Student: What surface does this nanobody cover on its target, a bacterial cupin type-2 domain-containing protein?

The target sequence is: MKNVFTDIPDNLKDEQVQTLLQTDDFHVERIVSHGHCSPEGFWYDQEENEWVIVLKGSAGLRFGDQDGIFVLNPGDYLHIDRHRKHRVEWTDPGQNTIWLAVHYKDP

The starting nanobody is: EVQLVESGGGLVQPGRSLTLSCAASGSITDITVMGWYRQAPGKQRELVAAILRRYISYADSVKGRFTISRDNAKNSIYLQMNSLRPEDTALYYCARLDGGSTSNFYWGQGTQVTVSS

The predicted pose of the binder on its target:
Amino acid sequence: MKNVFTDIPDNLKDEQVQTLLQTDDFHVERIVSHGHCSPEGFWYDQEENEWVIVLKGSAGLRFGDQDGIFVLNPGDYLHIDRHRKHRVEWTDPGQNTIWLAVHYKDP
Amino acid sequence: EVQLVESGGGLVQPGRSLTLSCAASGSITDITVMGWYRQAPGKQRELVAAILRRYISYADSVKGRFTISRDNAKNSIYLQMNSLRPEDTALYYCARLDGGSTSNFYWGQGTQVTVSS
């Protein structure tokens, strides 16, 4: 049995990304942030669809096709279609933010 | 401690190509955000291209003309610049983005790219 809240290094310099499950059709990652955010001008434009939930901490996401910031608290989730531009505006600077992301291809 | 050394800049004619290189003296990994920023005289610094794991981001003004790549074995990133235009003239900086509660950038000294006749 494994736990997504354990085995996290102290003093994260970069986000930690760990593959939890990998198949031909999809993969599941745990991402740990601590104040990390997208650099100025950086936008994700992904080849795969993404379903992402925040399990601990908090984060703000911005989409290139919408105004405003989507705030995710623990339990909040989003579905991000492939090629939909988005960026992480902020993650909680006072604690770890733990994300679980599922990346999958179109059927 | 990471030190970043850019090379490959120069004076070129419009329509030509250049390749910029950035060597890091410390360890980099594919989870490290590395990128190229540029600053033209009298303008704000802007992102040109950045790479994080499998994800790449380009400024709209360079998309389709510039290509960023990374070679972890050489601790290096590259910027292939094709179809150069006068408005690409700038000081190009290699950057490593150190996340955390205070976003920090490690910058090289920059390499000048000048596009003119």
């Amino acid at each position: 049995m494994k736990n997504v809240f354990t085995d996290i290094p102290d003093n994260l310099k970069d986000e930690q990304v760990q593959t939890l499950l990998q198949t031909d059709d999809f993969h599941v990652e745990r991402i740990v942030s601590h104040g990390h955010c997208s650099p100025e001008g950086f936008w994700y434009d992904q080849e795969e669809n993404e379903w992402v939930i925040v399990l601990k901490g908090s984060a703000g996401l911005r989409f290139g096709d919408q105004d405003g910031i989507f705030v995710l608290n623990p339990g909040d989730y989003l579905h991000i279609d492939r090629h939909r531009k988005h960026r992480v505006e902020w993650t909680d600077p006072g604690q770890n933010t733990i994300w679980l992301a599922v990346h999958y291809k179109d059927p | 401690e990471v030190q970043l050394v850019e090379s490959g800049g120069g004076l070129v004619q419009p329509g030509r190509s250049l390749t910029l290189s950035c060597a890091a003296s410390g360890s980099i990994t594919d989870i490290t955000v590395m990128g190229w920023y540029r600053q033209a005289p009298g303008k704000q610094r802007e992102l040109v291209a950045a790479i994080l794991r499998r994800y790449i981001s380009y400024a709209d003004s360079v998309k389709g003309r510039f290509t960023i790549s990374r070679d972890n074995a050489k601790n290096s990133i590259y910027l292939q610049m094709n179809s150069l235009r006068p408005e690409d003239t700038a000081l190009y900086y290699c950057a490593r983005l150190d996340g955390g509660s205070t976003s920090n950038f490690y910058w090289g000294q920059g390499t000048q790219v000048t596009v003119s006749s």

Tutor: Mostly loops. The target's Pro39, Phe42 and Tyr44 form a nonpolar patch, with charged residues such as Lys13, Glu29 and Lys85 around it. The binder's CDR2 supplies much of the contact. Both chains are numbered sequentially, with no antibody scheme. All structures and outcomes here are computed predictions, not measurements.

Student: What would you expect S57V to do to binding strength, if anything?

Tutor: Probably weaken it greatly. The binder's Ser57 rests against the target's Phe42 and hydrogen-bonds to the backbone of Trp43. Valine has no hydroxyl for that bond, and its branch may crowd the site. The mutant has no reliable placement on the target, so the start remains the working design.

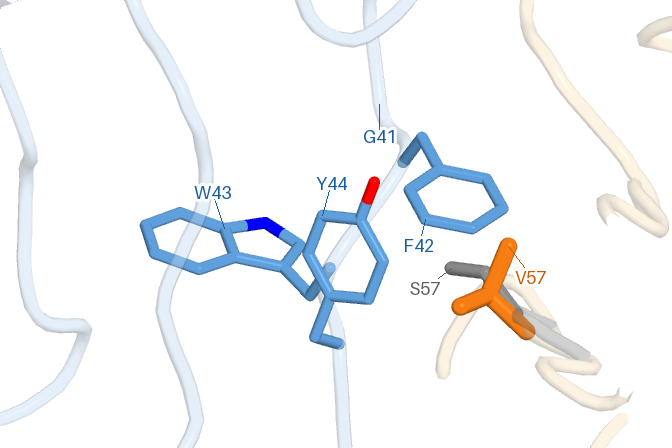
S57V beside the target's Phe42 and Trp43, with the old side chain gray, the new one orange and target residues blue. Each close-up shows one of several predicted models, with close polar atoms joined by dashes; a bond that most other predictions lack is treated as absent in the text.

Student: Does the I56P mutant hold onto the target as well as before?

Tutor: No, it is predicted to hold on far less well. The binder's Ile56 only grazes the target's Trp43, yet with proline no clear complex emerges. Proline restricts the backbone and removes its amide hydrogen, which may displace the neighboring Tyr55 and Ser57.

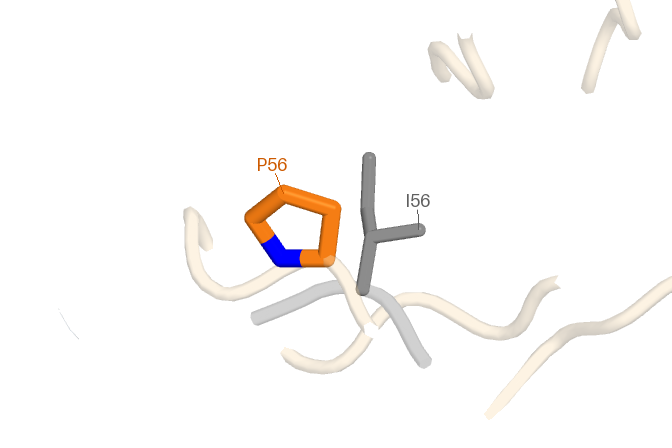
I56P on the binder, with no target residue near enough to be drawn.

Student: Is Y55Q with G99Y expected to increase affinity?

Tutor: No, a large decrease is expected. The binder's Tyr55 lies against the target's Tyr44 and Gln46, while Gly99 in CDR3 skims the target's Lys13 and His36. The mutant's position is uncertain. Losing a ring at 55 or adding bulk at 99 could each be responsible.

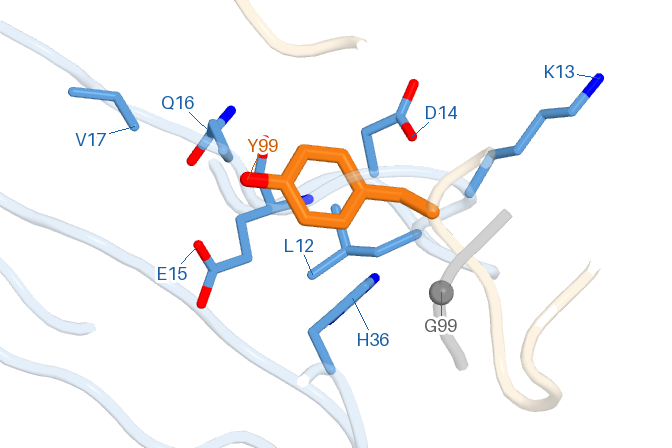
G99Y near the target's Lys13, Asp14, Glu15 and His36.

Student: In which direction does binding move for L52F with R96Y?

Tutor: Downward: predicted binding deteriorates. The binder's Leu52 nestles against the target's Phe42 and Tyr44, and its Arg96 sits near the target's Lys13, a like charge. Removing that repulsion sounds helpful, but the mutant finds no convincing fit, and the two effects cannot be separated here.

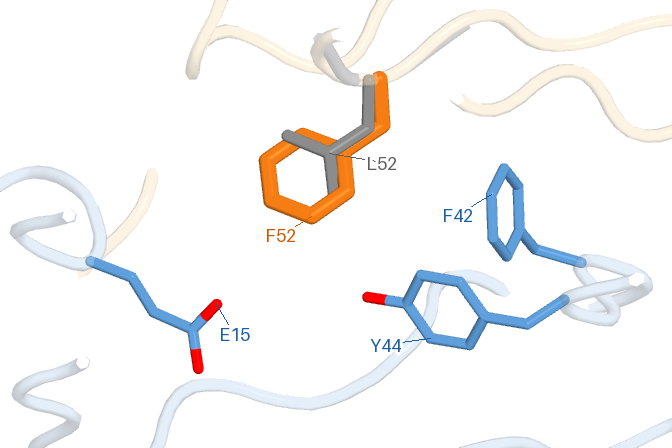
L52F beside the target's Glu15, Phe42 and Tyr44.

Student: If a mutant with Y55E and S57R were built, would it beat the working design?

Tutor: Probably not; it is predicted to fall far short. The binder gives up both the ring that meets the target's Tyr44 and the hydroxyl that bonds to Trp43, and no dependable arrangement results. Charged side chains plausibly suit this aromatic patch poorly.

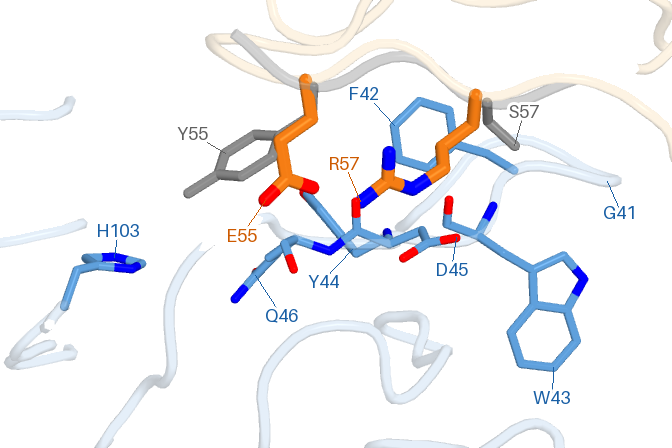
Y55E and S57R near the target's Phe42, Trp43, Tyr44 and Gln46.

Student: With R54L, would you call the result a stronger or weaker binder?

Tutor: Much weaker, as modelled. The binder's Arg54 forms a salt bridge with the target's Glu29 and hydrogen-bonds to His27 and His103. Leucine's side chain can do neither, which may be why the mutant cannot be placed with any certainty.

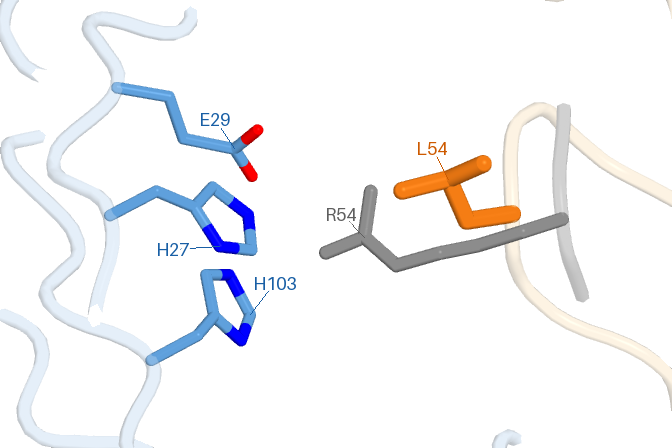
R54L beside the target's His27, Glu29 and His103.

Student: What would you expect from L97A together with S101Y?

Tutor: Much weaker binding is expected. The binder's Leu97 only brushes the target's Asp14 and Pro39, and its Ser101 is just within reach of the target's His34, Gly35 and Pro93. The mutant has no well-defined binding mode, and such faint contacts do not explain the loss.

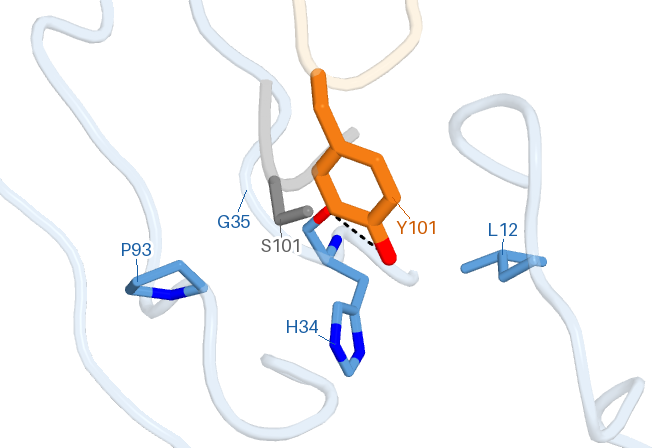
S101Y near the target's Leu12, His34, Gly35 and Pro93.

Student: Does a mutant with D98Y and G100L still hold on as well?

Tutor: Yes, and even better, by prediction. Both binder positions previously made only glancing contact. Now Tyr98 lies along the target's Lys13, and Leu100 rests on the target's Gly35. Larger side chains probably fill space between CDR3 and these loops, though neither earns the credit alone. Both enter the working design.

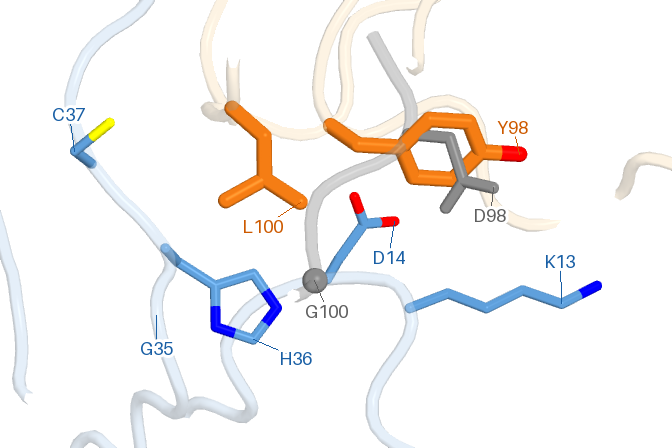
D98Y and G100L beside the target's Lys13, Gly35 and His36.

Student: Is L52F alone expected to increase the affinity of that design?

Tutor: No, a large decrease is expected. The binder's Phe52 meets the target's Phe42 and Tyr44, just as leucine does, so the contacts leave this unexplained. Perhaps a larger, rigid ring fits the space less comfortably, even among aromatic neighbors. Leu52 stays.

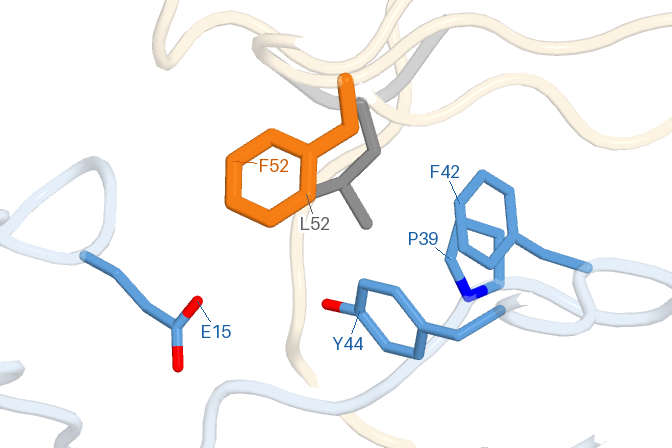
L52F among the target's Pro39, Phe42 and Tyr44.

Student: Which way does binding go with Y98D and G99D?

Tutor: Sharply downward in the prediction. The binder loses the ring lying on the target's Lys13 and replaces a flexible glycine near the target's His36 and Cys37. With no trustworthy structure for the mutant, I cannot say what the adjacent aspartates do.

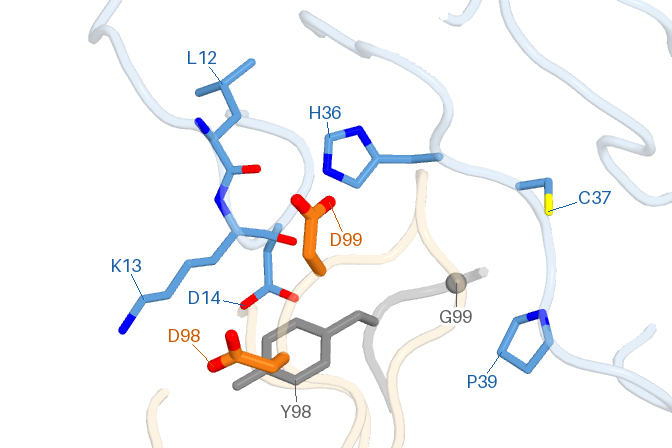
Y98D and G99D near the target's Lys13, Asp14, His36 and Cys37.

Student: Would T32I with S103N beat the working design?

Tutor: Probably not; they are predicted to be about even. In the binder's CDR1, Thr32 hardly reaches the target's Asp14, whereas isoleucine settles against it. Binder position 103 makes no lasting contact either way. The added packing brings no evident net gain here, and the pair is not kept.

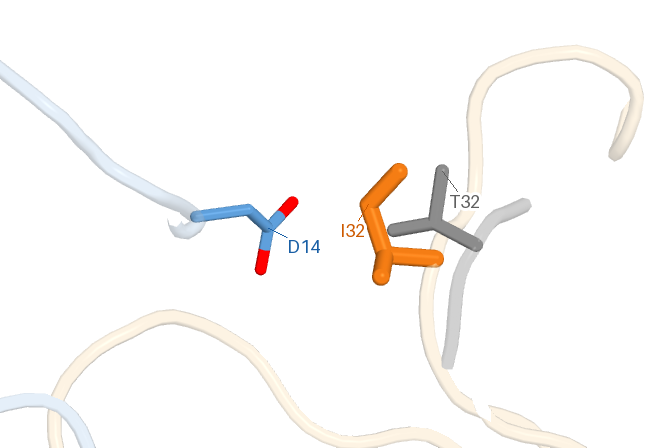
T32I beside the target's Asp14.

Student: Would Y98R with G99F make a stronger or weaker binder?

Tutor: A far weaker one, as computed. The binder's Phe99 contacts the target's His36, Cys37 and Pro39, with a main-chain hydrogen bond to Cys37. But Arg98 keeps little of tyrosine's contact with the target's Lys13, possibly through charge repulsion, and the binder's Arg54 loses its bond to His103. New contacts at one position need not improve the whole.

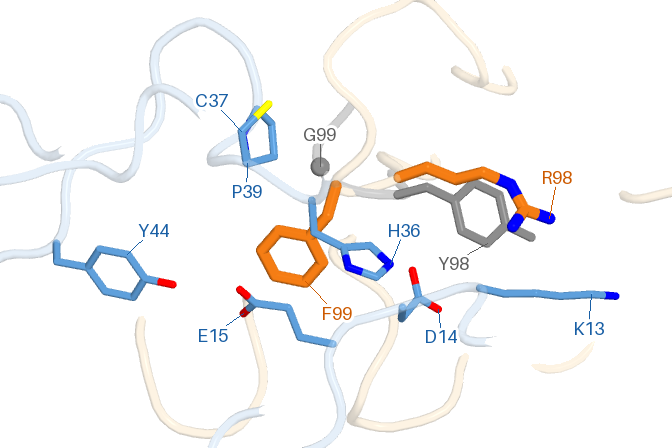
Y98R and G99F near the target's Lys13, His36, Cys37 and Pro39.

Student: What would you expect T32I with Y98D to do to binding strength?

Tutor: Probably strengthen it. The binder's Ile32 leans on the target's Asp14, and Asp98 trades tyrosine's packing for a salt bridge with the target's Lys13. Elsewhere, the binder's Leu52 reaches Pro39, its Arg53 bonds to the Glu15 backbone, and its Leu100 backbone bonds to Asp14. Leu100 leaves the target's Gly35, and Arg54 loses the target's His103. The predicted gain belongs to the pair, and both mutations are carried forward.

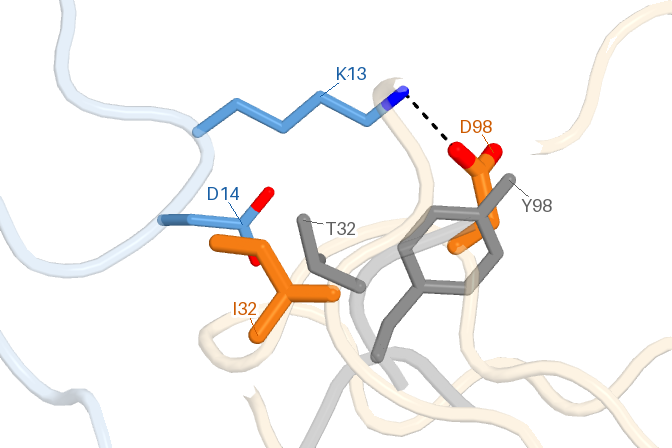
T32I and Y98D beside the target's Lys13 and Asp14.

Student: Does the binder hold on as well with R53Y and R54D?

Tutor: No, its predicted hold is far poorer. The binder's Arg53 forms a salt bridge with the target's Glu15 and touches Val17, while Arg54 pairs with the target's Glu29. The mutant has no settled position. Removing both positive charges and adding a negative one probably suits this acidic region badly.

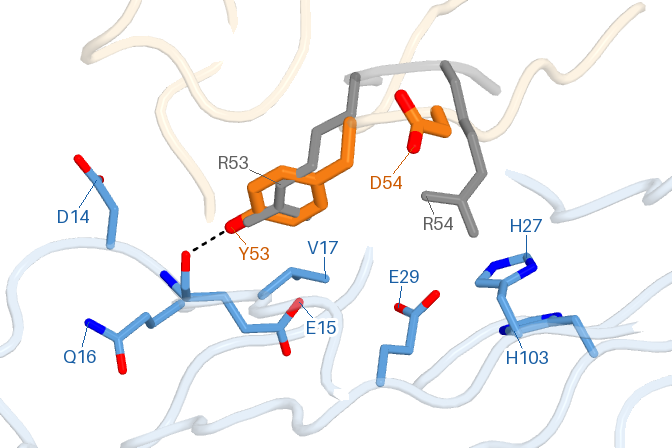
R53Y and R54D near the target's Glu15, Val17 and Glu29.

Student: Is I56P with L100G expected to raise affinity?

Tutor: No, a steep drop is expected. In the working design, Leu100 lies against the target's Glu15, His36 and Pro39, and its backbone bonds to Lys13 and Asp14. Glycine removes that side chain, and no credible complex appears. However, proline at the lightly touching position 56 is already damaging alone in the starting design, so the cost of L100G is unclear.

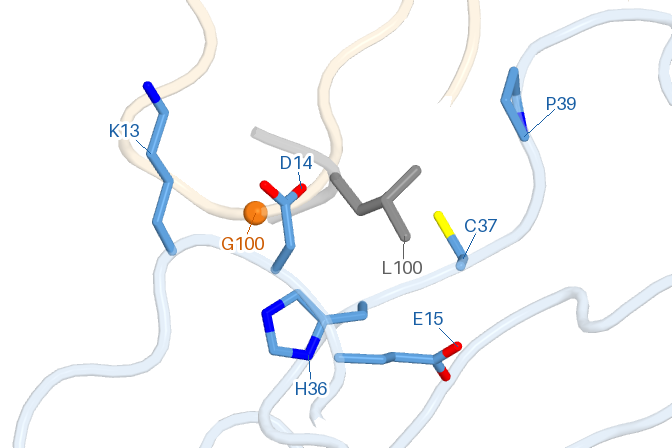
L100G among the target's Lys13, Glu15, His36 and Pro39.

Student: For G99D alone, what is the direction of any change?

Tutor: Upward: modelled binding improves. The binder's Gly99 only skims the target's Lys13 and Asp14, whereas Asp99 sits against Lys13. Opposite charges may help, although no salt bridge is assigned to them. The binder's Ile32 also reaches Lys13, and its Arg53 gains a salt bridge with Asp14. Some contacts go, including the binder's Tyr55 with Gln46 and its Leu100 hydrogen bond to Asp14. G99D joins the working design.

This sequence differs from the much poorer Y98D and G99D mutant only in having Ile32 for Thr32. Isoleucine therefore seems important alongside these aspartates, despite showing no gain when paired with S103N.

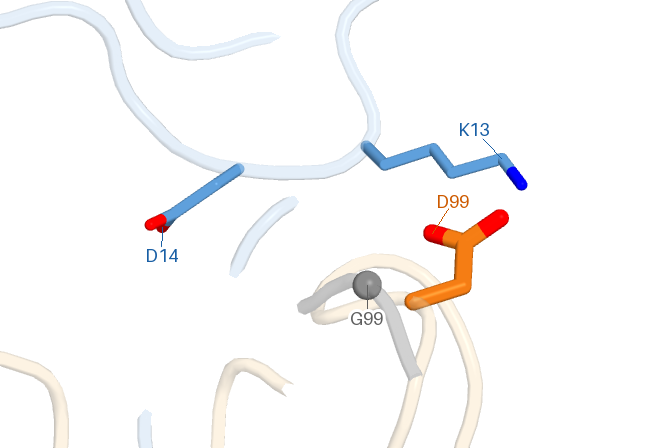
G99D beside the target's Lys13 and Asp14.

Student: If built, would a mutant with S57L and S101Y beat the working design?

Tutor: Probably not; it is expected to fall well short. The binder's Ser57 still bonds to the target's Trp43 backbone, and its Ser101 now rests on the target's His36. With both enlarged, the placement becomes doubtful. Crowding or the lost hydrogen bond could account for that.

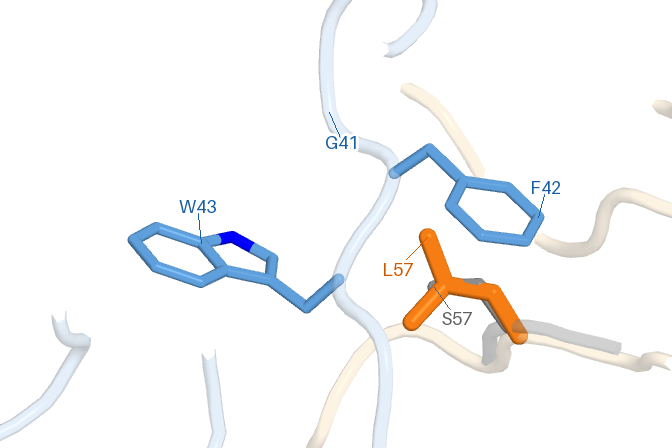
S57L beside the target's Gly41, Phe42 and Trp43.

Student: Would you call the binder stronger or weaker with D99R and F105V?

Tutor: Far weaker, by prediction. The binder's Arg99 exchanges aspartate's contact with the target's Lys13 for salt bridges to Asp14 and Glu15, packing on Pro39 and hydrogen bonds to Cys37. Val105 loses phenylalanine's faint touch on the target's Pro39 and Glu40. The binder's Ile32 and Leu100 also lose contacts with Lys13, which may outweigh the gains, though F105V could contribute. Neither mutation is kept.

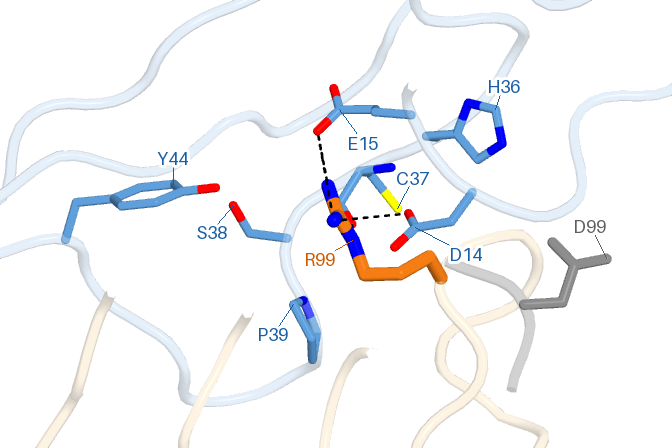
D99R near the target's Asp14, Glu15, Cys37 and Pro39.

Student: Which design comes out best overall?

Tutor: The one carrying T32I, G99D and G100L, with position 98 back at its original aspartate. It is predicted to bind far better than the start, and its modelled interface is well defined.

Its sequence is: EVQLVESGGGLVQPGRSLTLSCAASGSITDIIVMGWYRQAPGKQRELVAAILRRYISYADSVKGRFTISRDNAKNSIYLQMNSLRPEDTALYYCARLDDLSTSNFYWGQGTQVTVSS

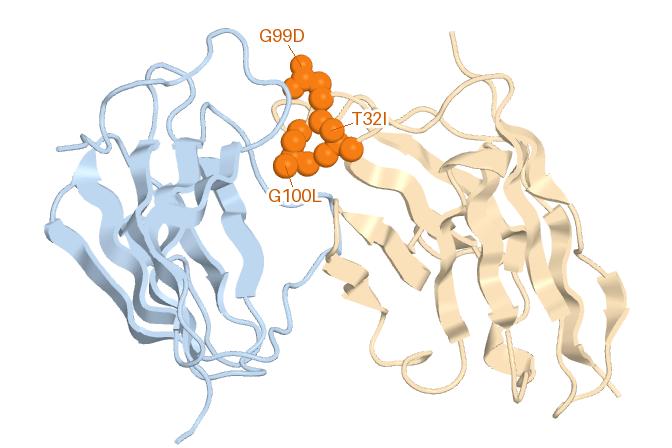
The whole final complex, with the target pale blue, the binder pale orange and side chains that differ from the start as orange spheres.

Student: So what does this target want from a binder?

Tutor: The predictions favor a close fit around the target's Phe42 and Tyr44, with leucine at binder position 52, tyrosine at 55, and a small serine at 57 that bonds to the Trp43 backbone. The binder's Val33, Leu47 and Ala50 add nonpolar contact. Its Tyr37 bonds to the target's Glu40 backbone, and its Asp60 and Lys63 pair with the target's Lys85 and Asp45, though no mutant tests these supporting positions.

They also favor arginines at binder positions 53 and 54, toward the target's acidic residues. Arg53 pairs with Asp14 and Glu15, while the case for Arg54 rests on earlier designs, since its Glu29 bridge is not seen in the final interface. Around the target's Lys13 and His36, the favored combination is Ile32, Asp99 and Leu100, with Ser101 alongside.

The predictions argue against proline at binder position 56, phenylalanine at 52, larger side chains in place of Ser57, and removing the positive charge at 54. Bulky or positive residues at 99 also fare poorly, though always in company with another mutation, so that position is best judged together with the rest of CDR3 and with position 32.